Side-chain changes in a nanobody directed at a UBP-type domain

A binder at this site must pair with exposed acidic and basic groups while covering aromatic side chains and the open backbone around glycines, so that any charge it takes out of water finds a new partner. The target is a UBP-type domain-containing protein from Galactobacter valiniphilus, and the binder is a nanobody (VHH). The structures and binding effects described here, however plausible, are computed predictions and not measurements.

Target sequence: MSDDLSEFIDPSAVPSGTGCKECSAEGGWWFHLRRCTKCGHIGCCDSSPSQHARRHWEETGHRVLTSFEPGEEWYFDWQTGDGFDAGPRLADPQHHPLDQPAPGPASRVPANWQDLLHG

Starting nanobody: QVQLQESGGGLVQAGDSLRLSCAASGRTISNYAVGWFRQAPGKEREFVAGIGRSGSFKHYADFVKGRFTISRDNVKNTVYLQMNSLKPEDTAVYYCAANEYLEPGHWEYNYDYWGQGTQVTVSS

Numbering is sequential along each chain, without an antibody numbering scheme. In the starting model, the binder's CDR2 (here positions 52–57) lies along target G81, D82 and G83. Its CDR3 (here positions 99–112) reaches target F31, H32, R34, D46 and S47, the aromatic residues W74, F76 and W78, and H118 near the C-terminus. All changes are in the binder. Each variant is made from, and compared with, the best design so far, called the reference.

(1) Y101D+N110Y is predicted to be deleterious. In the reference, binder Y101 rests against target R54, W57, F76 and W78, while binder N110 hydrogen-bonds to target D46 and, backbone to backbone, to H118. The variant cannot be placed on the target with confidence, so its contacts are unknown and neither change can be singled out. Both are dropped.

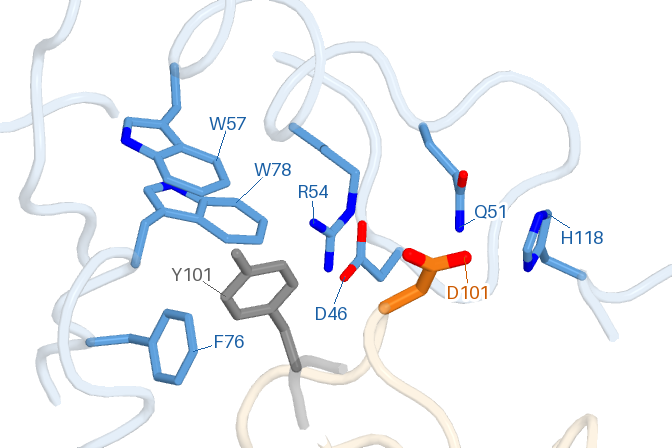
Y101D near target D46, R54, W57, F76 and W78, with the old side chain in gray, the new one in orange and target residues in blue. Throughout, dashed lines are the polar contacts of just the one model drawn; some don't hold up in repeat predictions, and the text doesn't count them.

(2) D112Q is predicted to be neutral. Binder D112 only grazes target G119, and glutamine finds no lasting partner, although binder Y101 gains contact with target G81. The charge at this peripheral position seems to matter little, and the reference stands.

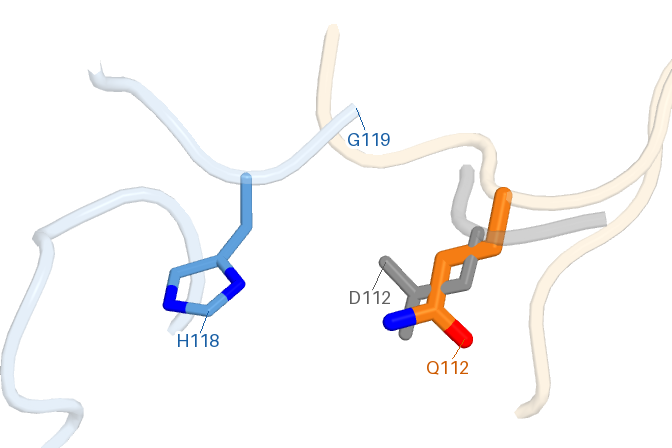
D112Q beside target H118 and G119.

(3) With Y109L, the modelled interaction gets stronger. The binder's tyrosine skims target F31, S47 and L117–G119, whereas leucine settles against F31. Binder E103 also gains a hydrogen bond to the backbone of target D46. A compact nonpolar side chain probably fits beside the phenyl ring more readily than tyrosine does. This variant becomes the reference.

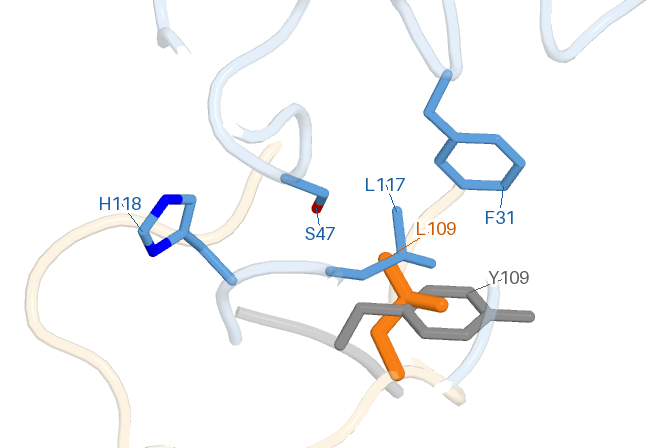
Y109L with target F31, S47, L117 and H118.

(4) S54R is predicted to be tolerated, with no net gain. Binder S54 has only marginal contact with target D82 in the current reference; arginine forms a salt bridge to it and lies against target T80. The cost of desolvating and ordering a long charged side chain may cancel the benefit. Serine stays.

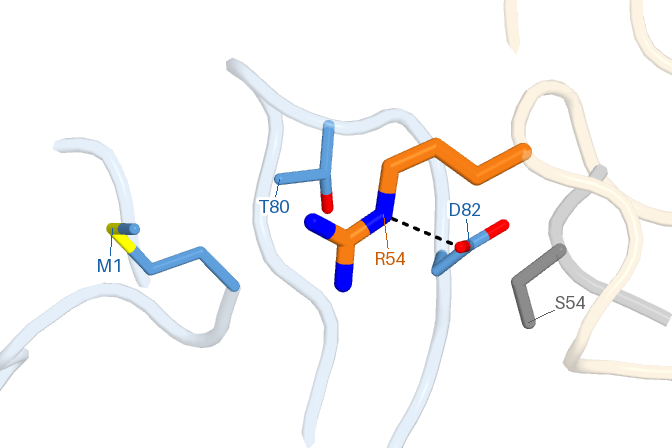
S54R near target T80 and D82.

(5) F57Y+H106E is superior by the score. Binder F57 contacts target G83, and tyrosine extends this to F84 and D85, hydrogen-bonding to the latter. Binder H106 lies against target F31, H32 and C45, with hydrogen bonds to H32, R34 and S47. Glutamate keeps the C45 contact and the S47 bond and forms a salt bridge with R34. Either change could account for the gain, and both are carried forward.

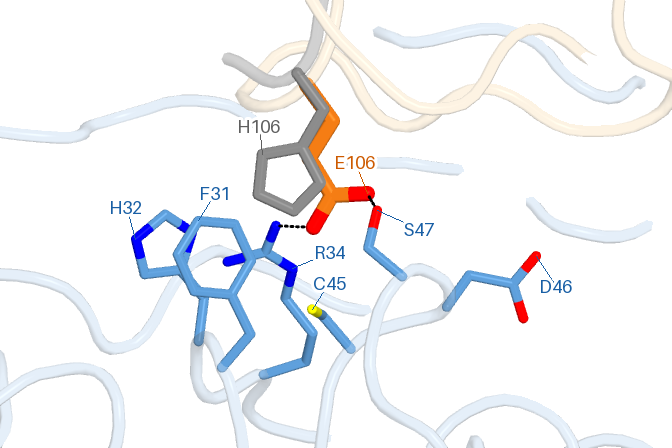
H106E among target F31, H32, R34, C45, D46 and S47.

(6) Y101H leaves predicted binding about the same. The binder's tyrosine lies against target R54, W57, F76 and W78, while histidine turns to D46, H118 and G119 and hydrogen-bonds to the G119 backbone. Binder L102 picks up target F76 and G81. One set of contacts apparently substitutes for the other, and the change is not kept.

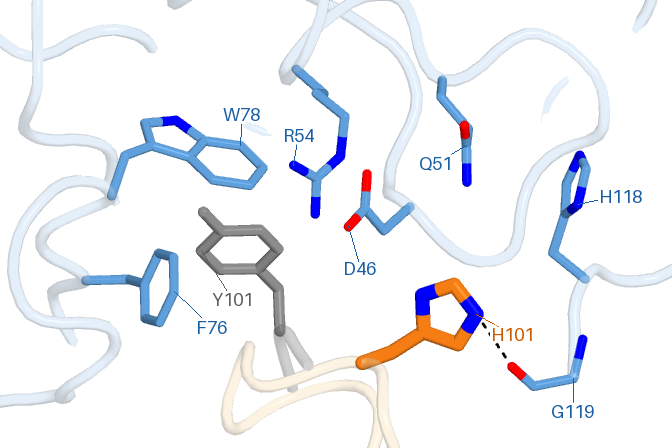
Y101H with target D46, R54, F76, W78, H118 and G119.

(7) S54Y+P104T is predicted to be severely damaging. In the reference, binder S54 now hydrogen-bonds to target D82 through both backbone and side chain, and binder P104 sits against target W74, F76 and G83. No reliable bound arrangement emerges for the variant. Added bulk at 54 or loss of the rigid, nonpolar proline could be responsible, and the pair is discarded.

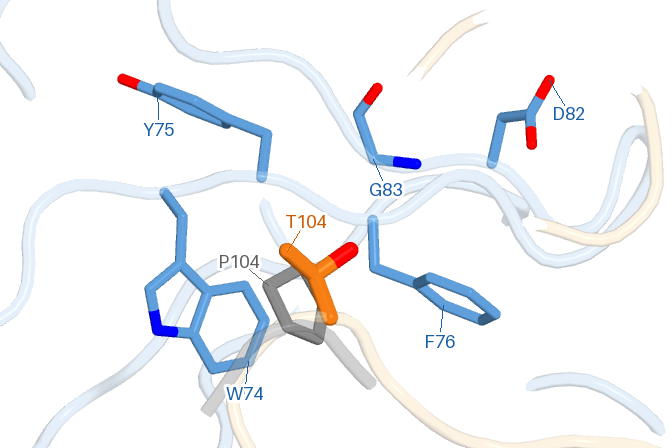
P104T beside target W74, F76 and G83.

(8) Y57K is predicted to be neutral. Lysine keeps the contact with target G83, loses F84 and replaces the tyrosine's hydrogen bond to D85 with a salt bridge. Binder N110 gains a hydrogen bond to target D46, while binder Y101 leaves target F76. Ring contact and charge pairing appear roughly interchangeable at 57, and tyrosine is retained.

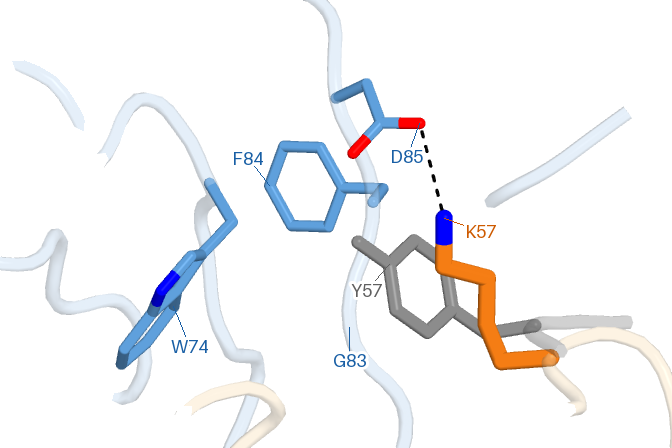
Y57K near target G83, F84 and D85.

(9) E106T is predicted to bind worse. Binder E106 forms a salt bridge with target R34, touches C45 and hydrogen-bonds to S47, whereas the short, uncharged threonine hardly reaches R34 or S47. Binder S54 also loses its backbone bond to target D82. The position probably needs reach, charge or both, so glutamate remains.

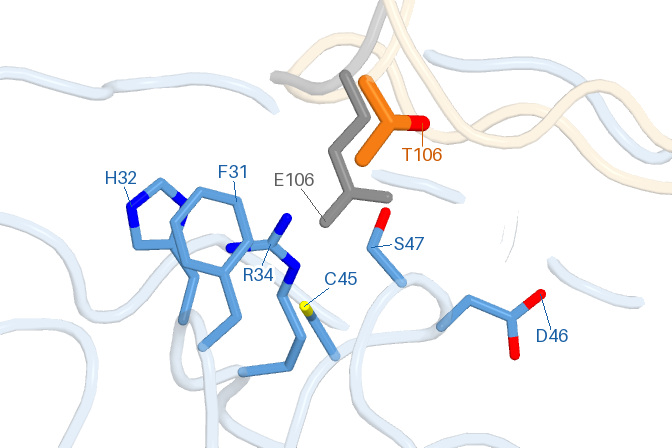
E106T facing target R34, C45 and S47.

(10) S54T is predicted to be advantageous. Threonine preserves the serine's backbone and side-chain hydrogen bonds to target D82 and adds close contact with that residue, plausibly through its methyl group. Binder S56 also bonds to D82. In CDR3, binder Y101 trades target F76 and W78 for D46, and binder E106 loses its bond to target S47. The variant is the new reference.

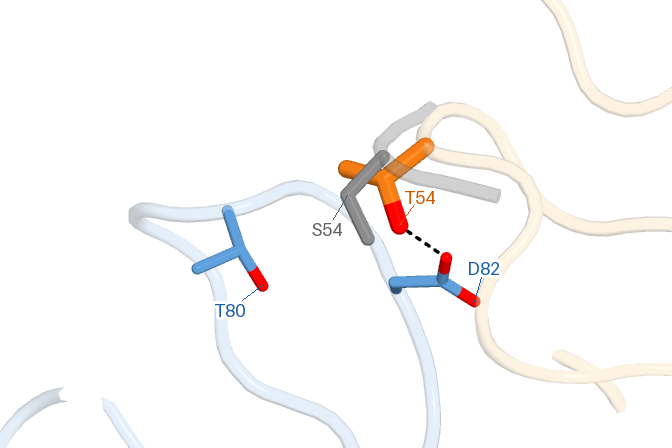
S54T beside target T80 and D82.

(11) For E103W, the modelled interaction gets much weaker. Binder E103 forms a salt bridge with target R34 and a hydrogen bond to the D46 backbone. Tryptophan makes neither, lying instead against target D46, L65, F76 and W78, and CDR2 loses some of its hold on target G81 and D82. The new nonpolar contact seems a poor substitute for pairing with the arginine. The change is rejected.

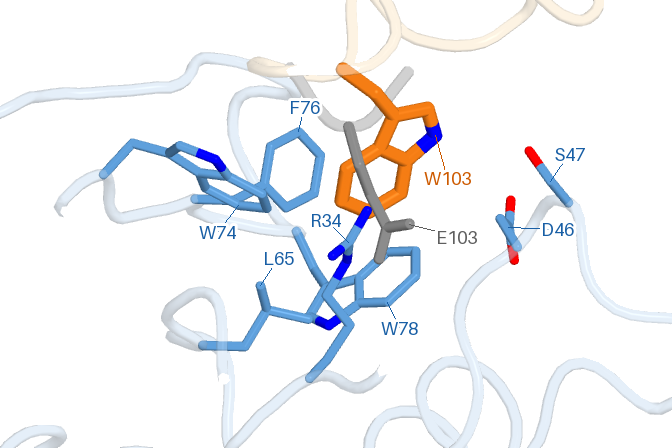
E103W among target R34, D46, L65, F76 and W78.

(12) G52S is inferior by the score. Binder G52 scarcely meets target D82, while serine hydrogen-bonds to D82 and the G83 backbone. Binder R53 and S56 gain bonds too, but binder Y57 loses its contact with target G83 and its bond to D85. Even a small side chain may rearrange this loop unfavorably, and glycine is kept.

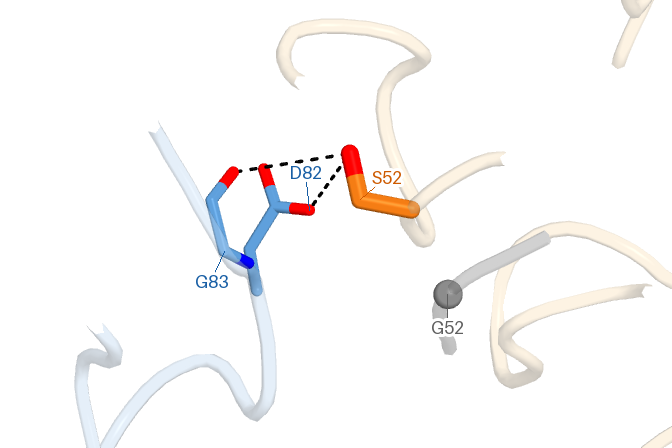
G52S next to target D82 and G83.

(13) L102F is predicted to be strongly deleterious. Binder L102 nestles against target F76 and G81, but the larger phenylalanine makes only glancing contact with them. Binder N99 and Y101 also lose contact with the target's C-terminal end. The rigid ring may not fit where leucine does, displacing its neighbors. The reference is unchanged.

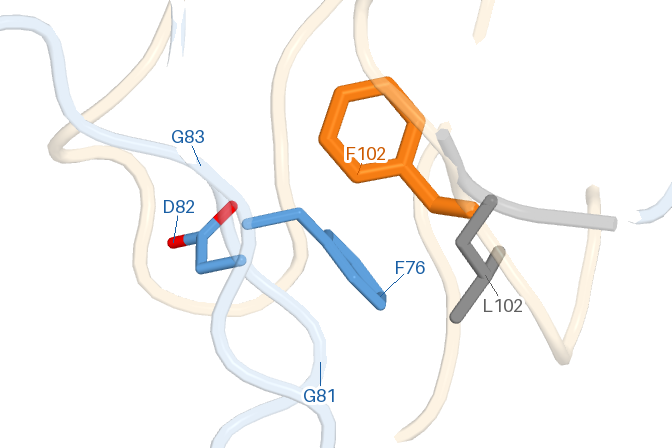
L102F near target F76 and G81.

(14) Y101I is predicted to bind better. Binder Y101 now lies against target D46, H118 and G119, whereas isoleucine only brushes D46, R54, F76, W78 and G81. Binder S56, N99 and L102 also lose interactions, so the contacts do not explain the gain. Isoleucine is carried forward.

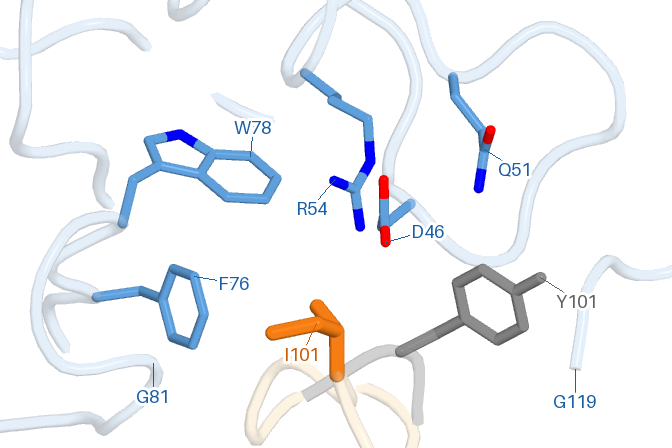
Y101I with target D46, R54, F76, W78, G81 and G119.

(15) G105E is predicted to be highly damaging. Binder G105 sits just within reach of target H32, R34, E72 and W74, and glutamate presses against the like-charged E72. Binder R53 and N110 lose their bonds to target D82 and H118, respectively. Charge repulsion is a likely cause, perhaps compounded by the loss of glycine's backbone freedom. Glycine stays.

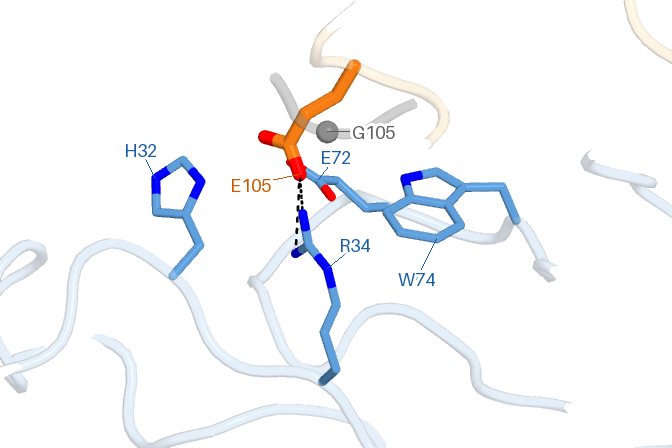
G105E among target H32, R34, E72 and W74.

(16) E106Q is far inferior by the score. In this reference, binder E106 touches target F31, hydrogen-bonds to H32 and forms the salt bridge with R34. Glutamine makes only a hydrogen bond to target S47, and binder E103 loses its bond to the D46 backbone. Because glutamine is nearly the same size, this result and E106T together point to the negative charge as the important feature. Glutamate is retained.

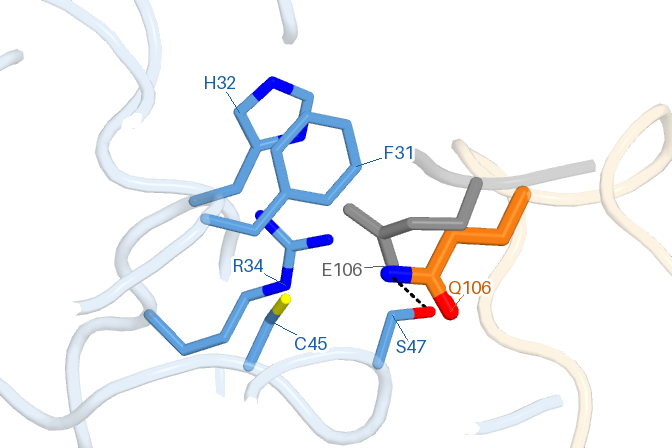
E106Q with target F31, H32, R34 and S47.

(17) With T54V, the modelled interaction gets weaker. Valine keeps the threonine's shape, its close contact with target D82 and its backbone hydrogen bond, but cannot make the side-chain bond. This near-isosteric comparison suggests that the hydroxyl contributes, and threonine remains.

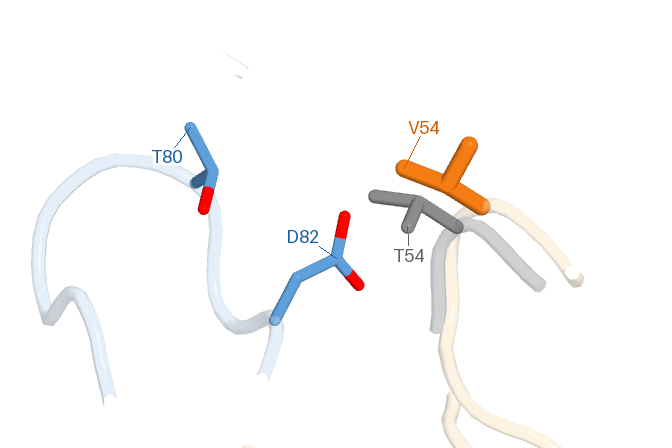
T54V beside target T80 and D82.

(18) N99R is predicted to be deleterious. Binder N99 only grazes target G119, and arginine comes near D46, S47, H118 and G119 without forming a salt bridge. Binder N110 loses its hydrogen bond to the target H118 backbone. The long side chain may disturb that neighbor without securing a partner of its own. The change is not adopted.

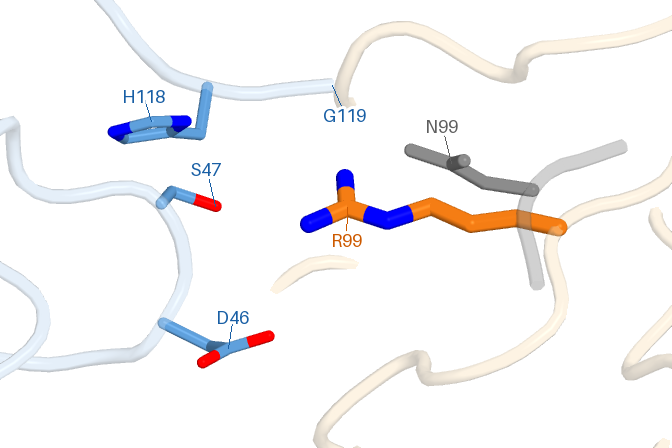
N99R near target D46, S47, H118 and G119.

The best design overall is variant 14, which carries S54T+F57Y+Y101I+H106E+Y109L. It is predicted to bind far better than the starting nanobody, and its interface is modelled with confidence.

Final nanobody: QVQLQESGGGLVQAGDSLRLSCAASGRTISNYAVGWFRQAPGKEREFVAGIGRTGSYKHYADFVKGRFTISRDNVKNTVYLQMNSLKPEDTAVYYCAANEILEPGEWELNYDYWGQGTQVTVSS

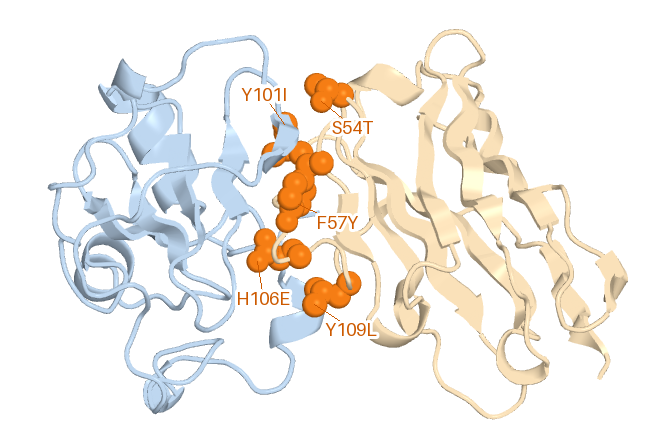
The whole final complex, with the target in pale blue, the binder in pale orange and the side chains that differ from the start as orange spheres.

The predictions favor a binder that meets target R34 with glutamates at both 103 and 106, which also hydrogen-bond to the target's D46 backbone and H32, respectively. At target D82, they favor backbone hydrogen bonds from binder residues 53–55, supported by threonine's hydroxyl and methyl groups at 54. Compact nonpolar side chains suit the aromatic surfaces: binder L109 lies against target F31, and binder P104, never changed alone, against W74 and F76. Leucine is preferred to phenylalanine at 102, and isoleucine to tyrosine at 101, though the latter preference is unexplained. Binder N110 secures the edge at target S47 and H118. There is more latitude at 57, where tyrosine and lysine serve about equally beside target D85, and at 112.

The predictions argue against removing either acid facing target R34, placing an acid beside target E72, replacing the binder's glycines at 52 and 105 with the residues tried, and adding bulk at 99, 102 or 103. A new hydrogen bond or salt bridge does not by itself improve predicted binding, especially when neighboring residues lose their own partners.